# Substitutions in a minibinder against an Archangium ester cyclase

The surface that this binder covers on an ester cyclase from Archangium is built from helices and loops. It is largely nonpolar, rich in leucine, methionine, valine and proline, with arginines among them. The binder is a helical protein of 85 residues.

Target sequence: MDATTARQFYQDYVDTIYHERKVEELGRFFAESLVPHPALPAGLEPGLKGMKVVAASWMQAFTSMRFTVDSFVFQNDIIAPRLTISAVHSGDFMGLRASGQRVNFIAHPHYRLEHHKIAEFWDLPDVMTLLQQIGVMPAPSQSPNNRLETVADRCEPSLRAA

Starting binder: SRELDIDTMLNVLSFILHQQGQTLTEEEREILKNVLEQVEEEHGVEIGDEKFLEILEIMIEFLEDDESAEELLEEIRELYNKYKQ

Structure prediction before any mutation:
């Protein structure tokens, strides 16, 4: 596969699965024996079957998804884009009630192609930014000393009845 | 401000650890759940408005003297140090 064909393959994947929300068509782009990193959650079938379950859960939790390909590298059958992902947290996700928040974060996934399909996949979304935007994580501290003082203060308030 | 129950906090922790290539086992989850429930019971406070990093700090403080939880404590410390930046 040459670089022009790889770029079109990747755009078709993004458009079909995420923008058009056709999770059932994942097999057009991913091999049956797909190896994901990190591994699929325990209890799921390996490969494409388990990946469809994971993808469906993300699609149920997040709507209005937009994947912007900010840069694209293709070499040695590896697709390596830089993505900006926007969406709305409009469904429940792993026990987190829908926040209604708009999210916007980057991702740097890598995909290894074999036989014109993705055979291996390394997912790398900016999870911290996502969790901060839906109201679950605090903003990072800029000073370690301020962080230590904050720990003491927060423990006391959370342990006192209002 | 968003209220989070104990099970939701543990789901978020499990998700973050999984993204780091680590697994929060059912046994480890139960240990952490018992710690958070004990904090609520003993101190008469509701654990629900705390941010995730603050919850990790509480877990570290309660686990530091528990010899049976040394491996779990190291996992929580590693996660806290990674995300507090």
């Amino acid at each position: 596969m040459d670089a022009t064909t790889a770029r079109q393959f990747y755009q078709d994947y993004v458009d079909t699965i995420y923008h058009e929300r056709k999770v059932e068509e994942l097999g057009r782009f991913f091999a049956e024996s797909l190896v994901p990193h990190p591994a699929l959650p325990a209890g799921l079938e390996p490969g494409l079957k388990g990946m469809k379950v994971v993808a469906a859960s993300w699609m149920q939790a997040f709507t209005s998804m937009r994947f912007t390909v900010d840069s694209f590298v293709f070499q040695n059958d590896i697709i390596a884009p830089r993505l900006t992902i926007s969406a709305v947290h409009s469904g429940d996700f792993m026990g987190l009630r829908a926040s209604g928040q708009r999210v916007n974060f980057i991702a740097h996934p890598h995909y290894r192609l074999e036989h014109h399909k993705i055979a291996e996949f390394w997912d790398l979304p900016d999870v911290m930014t996502l969790l901060q935007q839906i109201g679950v994580m605090p903003a990072p501290s800029q000073s370690p000393n301020n962080r230590l003082e904050t720990v003491a203060d927060r423990c006391e308030p959370s342990l006192r009845a209002a | 401000s968003r209220e989070l129950d104990i099970d939701t906090m543990l789901n978020v922790l499990s998700f973050i650890l999984h993204q780091q290539g680590q697994t929060l086992t059912e046994e480890e989850r139960e240990i952490l759940k018992n710690v958070l429930e004990q904090v609520e019971e003993e101190h008469g406070v509701e654990i629900g408005d705390e941010k995730f990093l603050e919850i990790l700090e509480i877990m570290i403080e309660f686990l530091e003297d528990d010899e049976s939880a040394e491996e779990l404590l190291e996992e929580i410390r590693e996660l806290y140090n990674k995300y507090k930046q």

Structures and outcomes alike are computed, by comparing predicted interfaces, and none is measured. Each variant carries substitutions in the binder and is compared with the parent sequence, the best design up to that point.

## I16E/E57L

Binder Ile16 rests against target Leu131, and binder Glu57 forms a salt bridge with target Arg147. Relative to the parent sequence, predicted binding deteriorates sharply. No reliable complex emerges. Putting a charge on a nonpolar contact and removing an ion pair could each be costly.

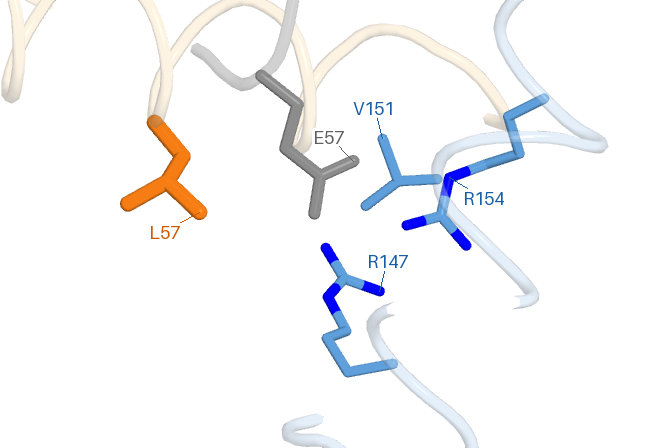
E57L, overlaid on the parent's pose near target Arg147, Val151 and Arg154, with the old side chain gray, the new one orange and target residues blue. In every panel, a dashed line is a polar contact in that particular model; the text goes by what most predictions agree on, which may be fewer bonds.

## H43N/G44L/V45A

Binder His43 grazes target Leu159, while Gly44 and Val45, in the following loop, make no lasting contact. Predicted binding is far down, and the binder cannot be placed with confidence. The contacts do not explain this, though the loop may need a backbone conformation that glycine adopts more easily than leucine.

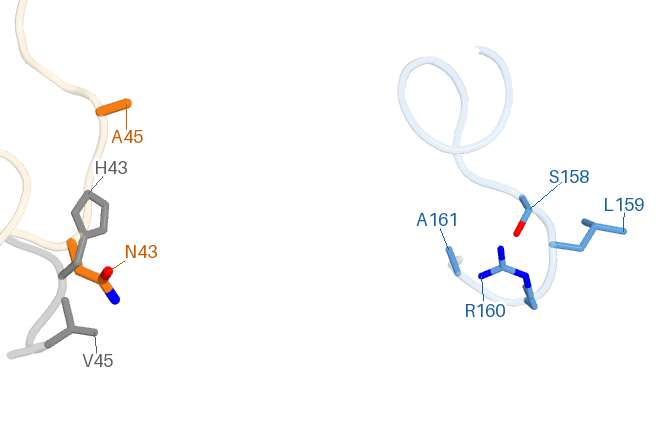
H43N and V45A near target Ser158, Leu159 and Arg160.

## F52I/L53A

Binder Phe52 and Leu53 both lie against target Met137. Leu53 also meets target Pro138, and Phe52 makes a backbone hydrogen bond with target Val136. The pair seems neutral for predicted binding and is not retained. Ile52 only brushes Val136, and Ala53 keeps Pro138. The binder repositions so that its Leu56 reaches Met137, which may offset the losses.

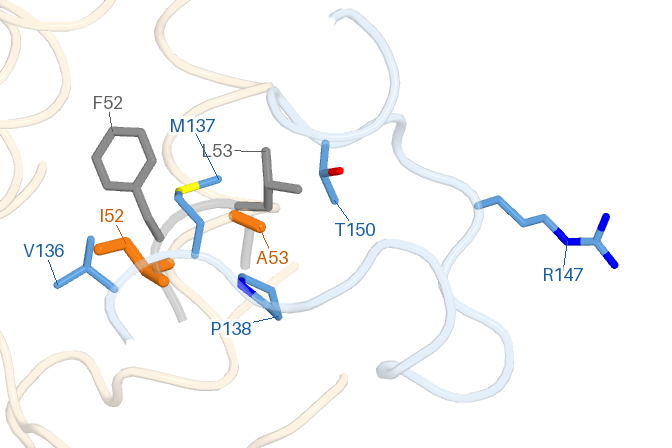
F52I and L53A near target Val136, Met137 and Pro138.

## H18Y/L53H

Binder His18 contacts target Pro38 and hydrogen-bonds to the backbone of Ala39; binder Leu53 covers target Met137 and Pro138. With these substitutions, the target is predicted to find a tighter partner, and the variant becomes the parent sequence.

Tyr18 gives up the hydrogen bond but spans Pro38 and Pro41. His53 keeps leucine's contacts, adds Pro140 and hydrogen-bonds to the Pro138 backbone. The binder also shifts, bringing its Asp49, Phe52 and Leu56 against the Met137–Pro138 stretch. Aromatic rings stack well on proline, so either substitution could contribute.

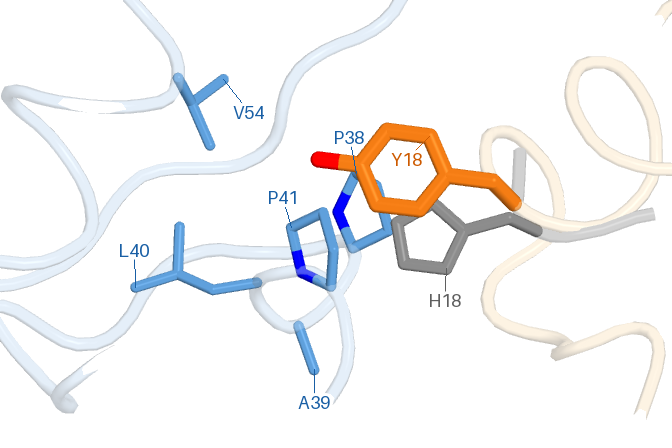
H18Y near target Pro38, Ala39 and Pro41.

## V12F/Y18M/Q19M

Binder Val12 touches target Val136, Tyr18 spans target Pro38 and Pro41, and Gln19 meets target Val127. Modelled binding deteriorates greatly, leaving no dependable arrangement of the two proteins. Phenylalanine may crowd position 12, and methionine lacks the flat face of Tyr18, but the effects cannot be separated.

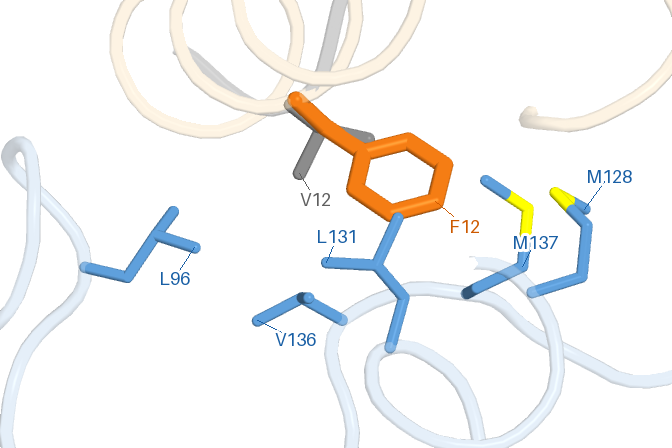
V12F, overlaid on the parent's pose near target Leu96, Leu131 and Val136.

## V12I/F15W

Binder Val12 contacts target Val136, and Phe15 sits among target Trp58, Phe93, Met94, Val127 and Leu131. Here predicted binding is down. Ile12 meets Leu96 and Leu131, while Trp15 loses Leu131. The binder moves, and its Tyr18 leaves Pro41. The added bulk may be more than this hydrophobic patch accommodates.

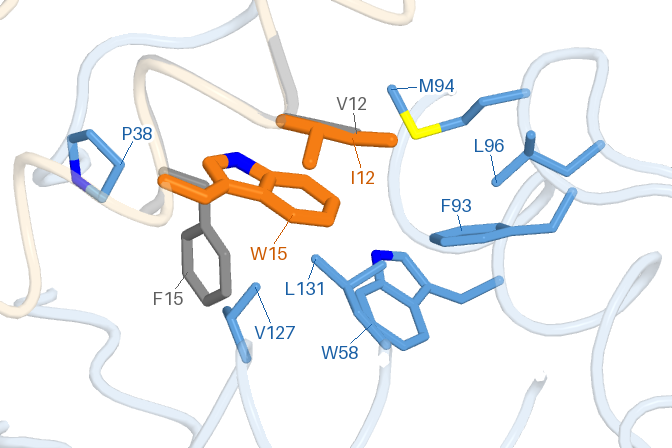
F15W and V12I, with the old binder overlaid on the new pose, near target Trp58, Phe93, Leu96 and Leu131.

## T23Q/E54D

Neither binder Thr23 nor Glu54 holds a persistent target contact in the current parent sequence. The substitutions appear to help predicted binding, and both are carried forward. Gln23 just reaches target Ala42 and Asp54 has no regular partner, so the contacts offer little explanation.

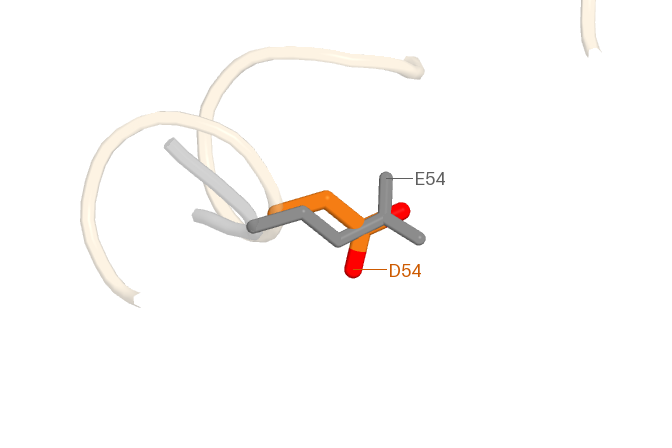
E54D, with no target residue close enough to be drawn.

## Y18F/H53F

Binder Tyr18 now touches target Pro38, Pro41 and Met94. Binder His53 lies along target Met137, Pro138 and Pro140, with a hydrogen bond to the Pro138 backbone. The target is expected to find this variant a looser partner.

Phe18 loses Pro38. Phe53 adds Ala139 and Leu148 but cannot make the hydrogen bond, and binder Leu56 slips off Met137. The polar groups on one or both original rings may matter more than extra nonpolar contact.

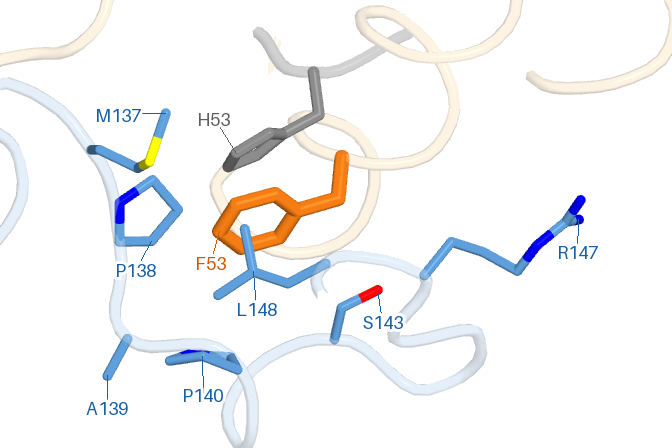
H53F near target Met137, Pro138, Pro140 and Leu148.

## T8E/V12A/D49P

Binder Thr8 and Val12 both contact target Val136, and binder Asp49 contacts target Pro138. Predicted binding improves greatly, and all three substitutions enter the parent sequence.

Glu8 lies along target Leu96 and Arg97, forming a salt bridge with the arginine and a hydrogen bond to its backbone. Ala12 makes only glancing contacts, and Pro49 covers Met137 and Pro138. As the binder resettles, its Glu3 also hydrogen-bonds to Arg97. Charge pairing, reduced bulk and a proline suited to the start of a helix are all plausible contributors.

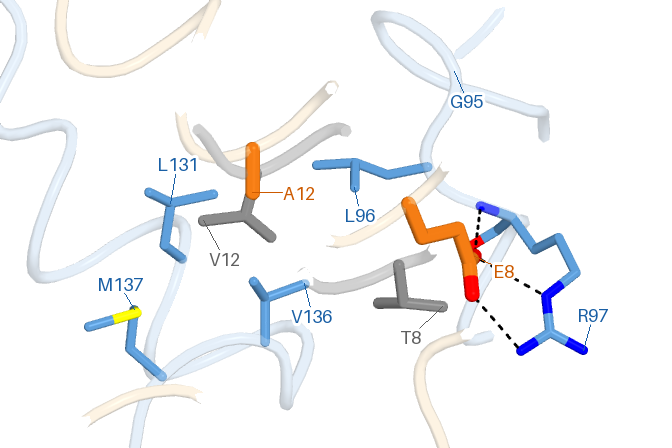
T8E and V12A near target Leu96, Arg97 and Val136.

## L4V/E64D

Binder Leu4 rests on target Val136, while binder Glu64 skims target Pro157 and Ser158. Computed binding is steeply down. Val4 makes only faint contacts and Asp64 no stable ones. Binder Arg2 loses its hydrogen bond to target Ile134, and Pro49 leaves Met137 and Pro138. Leucine's reach may help seat the binder's N-terminal loop.

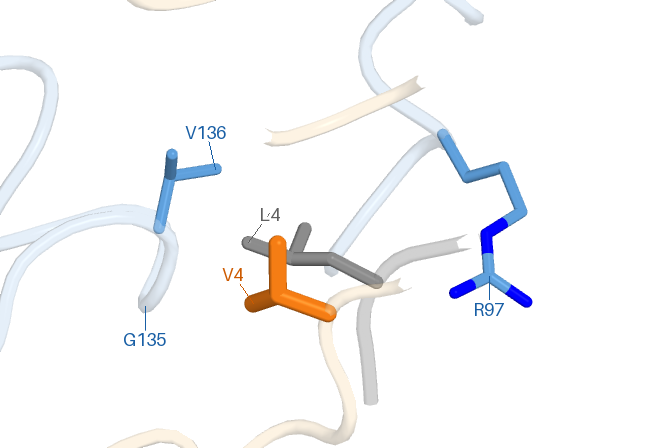
L4V near target Arg97, Gly135 and Val136.

## L4A/E8F/Y18L

Binder Leu4 touches target Val136, Glu8 pairs with target Arg97, and Tyr18 covers target Pro38 and Pro41. This combination seems to hurt predicted binding severely, and no trustworthy complex results. Three separate attachment points change at once, so none can be singled out.

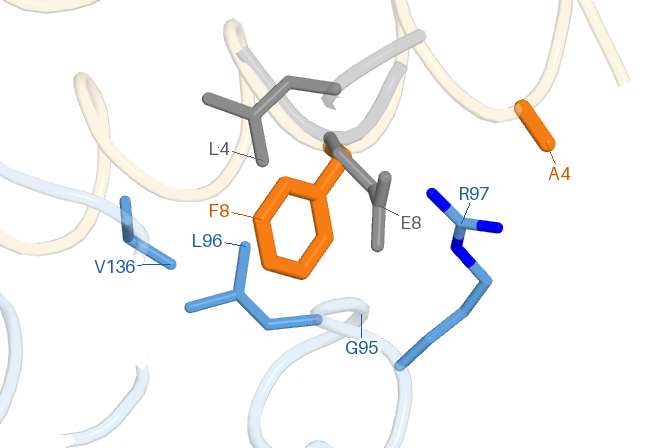
E8F and L4A, overlaid on the parent's pose near target Leu96, Arg97 and Val136.

## Q19N/E61R

Binder Gln19 meets target Val127, and binder Glu61 has no consistent contact. The target is predicted to find an essentially unchanged partner, so the parent sequence stays. Asn19 still reaches Val127 and Arg61 remains unengaged, which probably explains why a shorter amide and a reversed charge are tolerated.

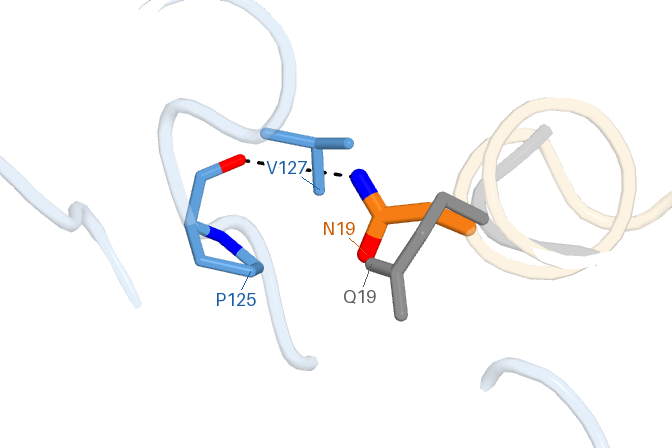
Q19N near target Pro125 and Val127.

## E8M/L56F/E64N

Binder Glu8 is paired with target Arg97, Leu56 contacts target Met137 and Cys155, and Glu64 lightly touches target Pro157 and Ser158. Predicted binding deteriorates markedly. Met8 lies against Arg97 without either polar interaction, and Phe56 and Asn64 hold no lasting contacts. Both the missing ion pair and a poor fit of the ring at position 56 may contribute.

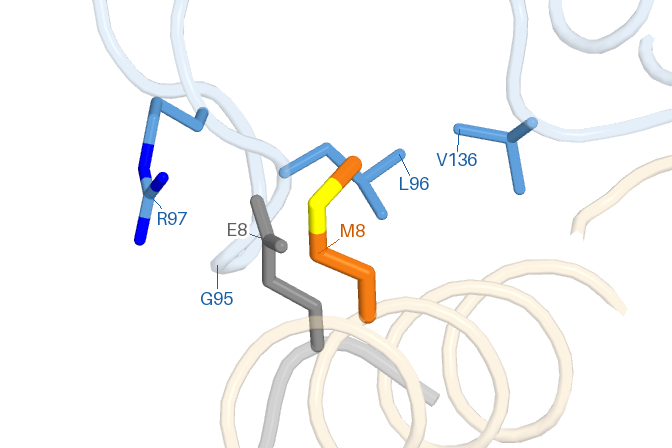
E8M near target Leu96 and Arg97.

## E57Q/E64D

Binder Glu57 now forms a salt bridge with target Arg154, and Glu64 sits at the fringe by target Pro157 and Ser158. Modelled binding is down. Neither new residue stays in touch with the target. Glutamine has glutamate's length without its charge, which suggests that the salt bridge matters, although E64D may share the cost.

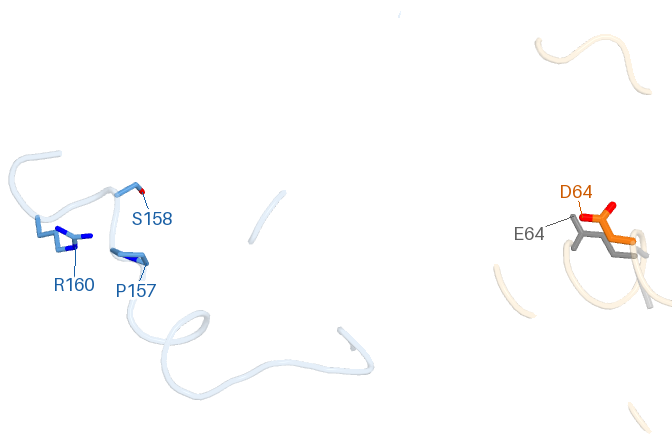
E64D near target Pro157, Ser158 and Arg160.

## N11A/G21R/P49L

Binder Asn11 hydrogen-bonds to the backbone of target Gly95, Gly21 grazes target Pro38, and Pro49 covers target Met137 and Pro138. The set appears to hurt predicted binding badly.

Ala11 touches Gly95 and Leu96 without the hydrogen bond, Arg21 leans on Pro38, and Leu49 adds Val136. The binder shifts and its Glu50 leaves Pro138. The extra contact evidently does not compensate, perhaps because the hydrogen bond, or the backbone geometry of glycine and proline, is worth more.

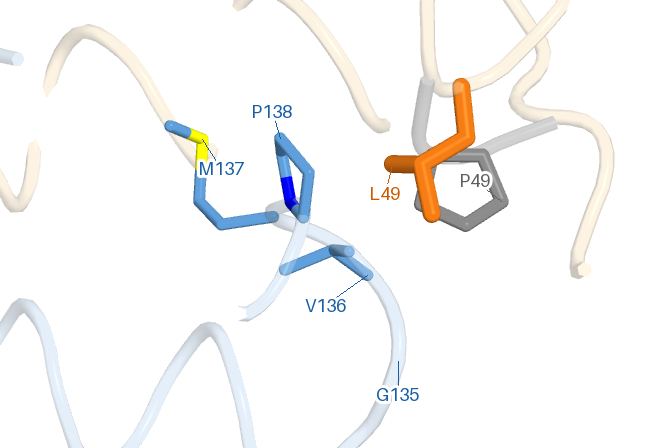
P49L near target Val136, Met137 and Pro138.

## E8N/I16Y

Binder Glu8 engages target Leu96 and Arg97, and Ile16 contacts target Met128 and Leu131. The target is expected to find this a much looser partner. The shorter, neutral Asn8 no longer holds Arg97, and Tyr16 keeps only Met128. The binder moves, and its Arg2 loses hydrogen bonds to target Arg97 and Ile134. Lost charge and added bulk are both likely causes.

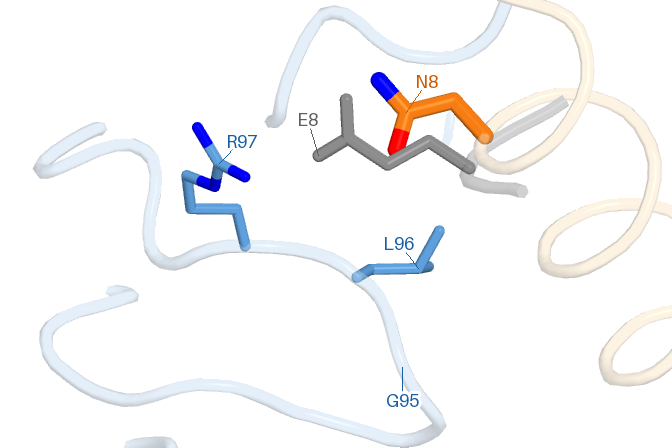
E8N near target Gly95, Leu96 and Arg97.

## The resulting design

The best design is the T8E/V12A/D49P variant, which also inherits H18Y/L53H and T23Q/E54D. Its interface is modelled with confidence, and it is predicted to bind far better than the starting design.

Final binder: SRELDIDEMLNALSFILYQQGQQLTEEEREILKNVLEQVEEEHGVEIGPEKFHDILEIMIEFLEDDESAEELLEEIRELYNKYKQ

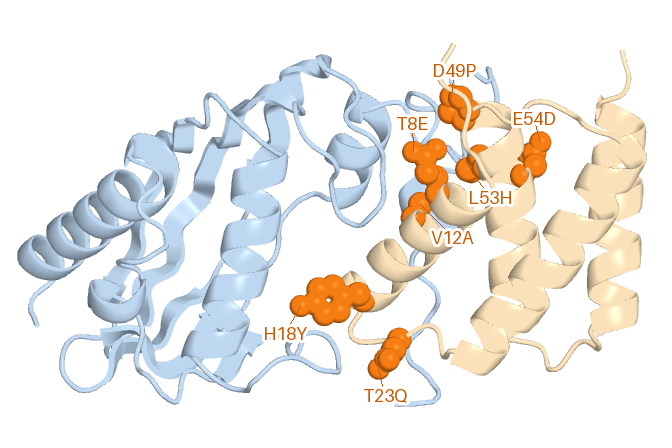
The whole final complex, with the target pale blue, the binder pale orange and side chains that differ from the start as orange spheres.

## What the target asks of a binder

Because every variant combines substitutions, the preferences at single positions are inferences. The predictions favor a hydrophobic center of moderate bulk on the binder's first helix: Phe15 among target Trp58, Phe93, Met94, Val127 and Leu131, Ile16 against target Met128 and Leu131, and a small residue at position 12. Beside these, binder Tyr18 suits target Pro38 and Pro41.

Along target Val136 to Pro138, they favor binder Leu4, Pro49 and Leu56, together with His53, a ring that can hydrogen-bond and does so with target Arg154 in the final model. The favored polar anchors are binder Glu8 for target Arg97, Glu57 for target Arg154, and Asn11 for the target Gly95 backbone. Binder positions 19 and 61 appear more tolerant.

The predictions argue against removing the charge from either anchoring glutamate, enlarging binder residues 12, 15, 16 or 56, and shortening Leu4. Replacing binder Glu64 or the glycines at 21 and 44 also warrants caution, since every variant that does so fares worse despite their sparse contact with the target.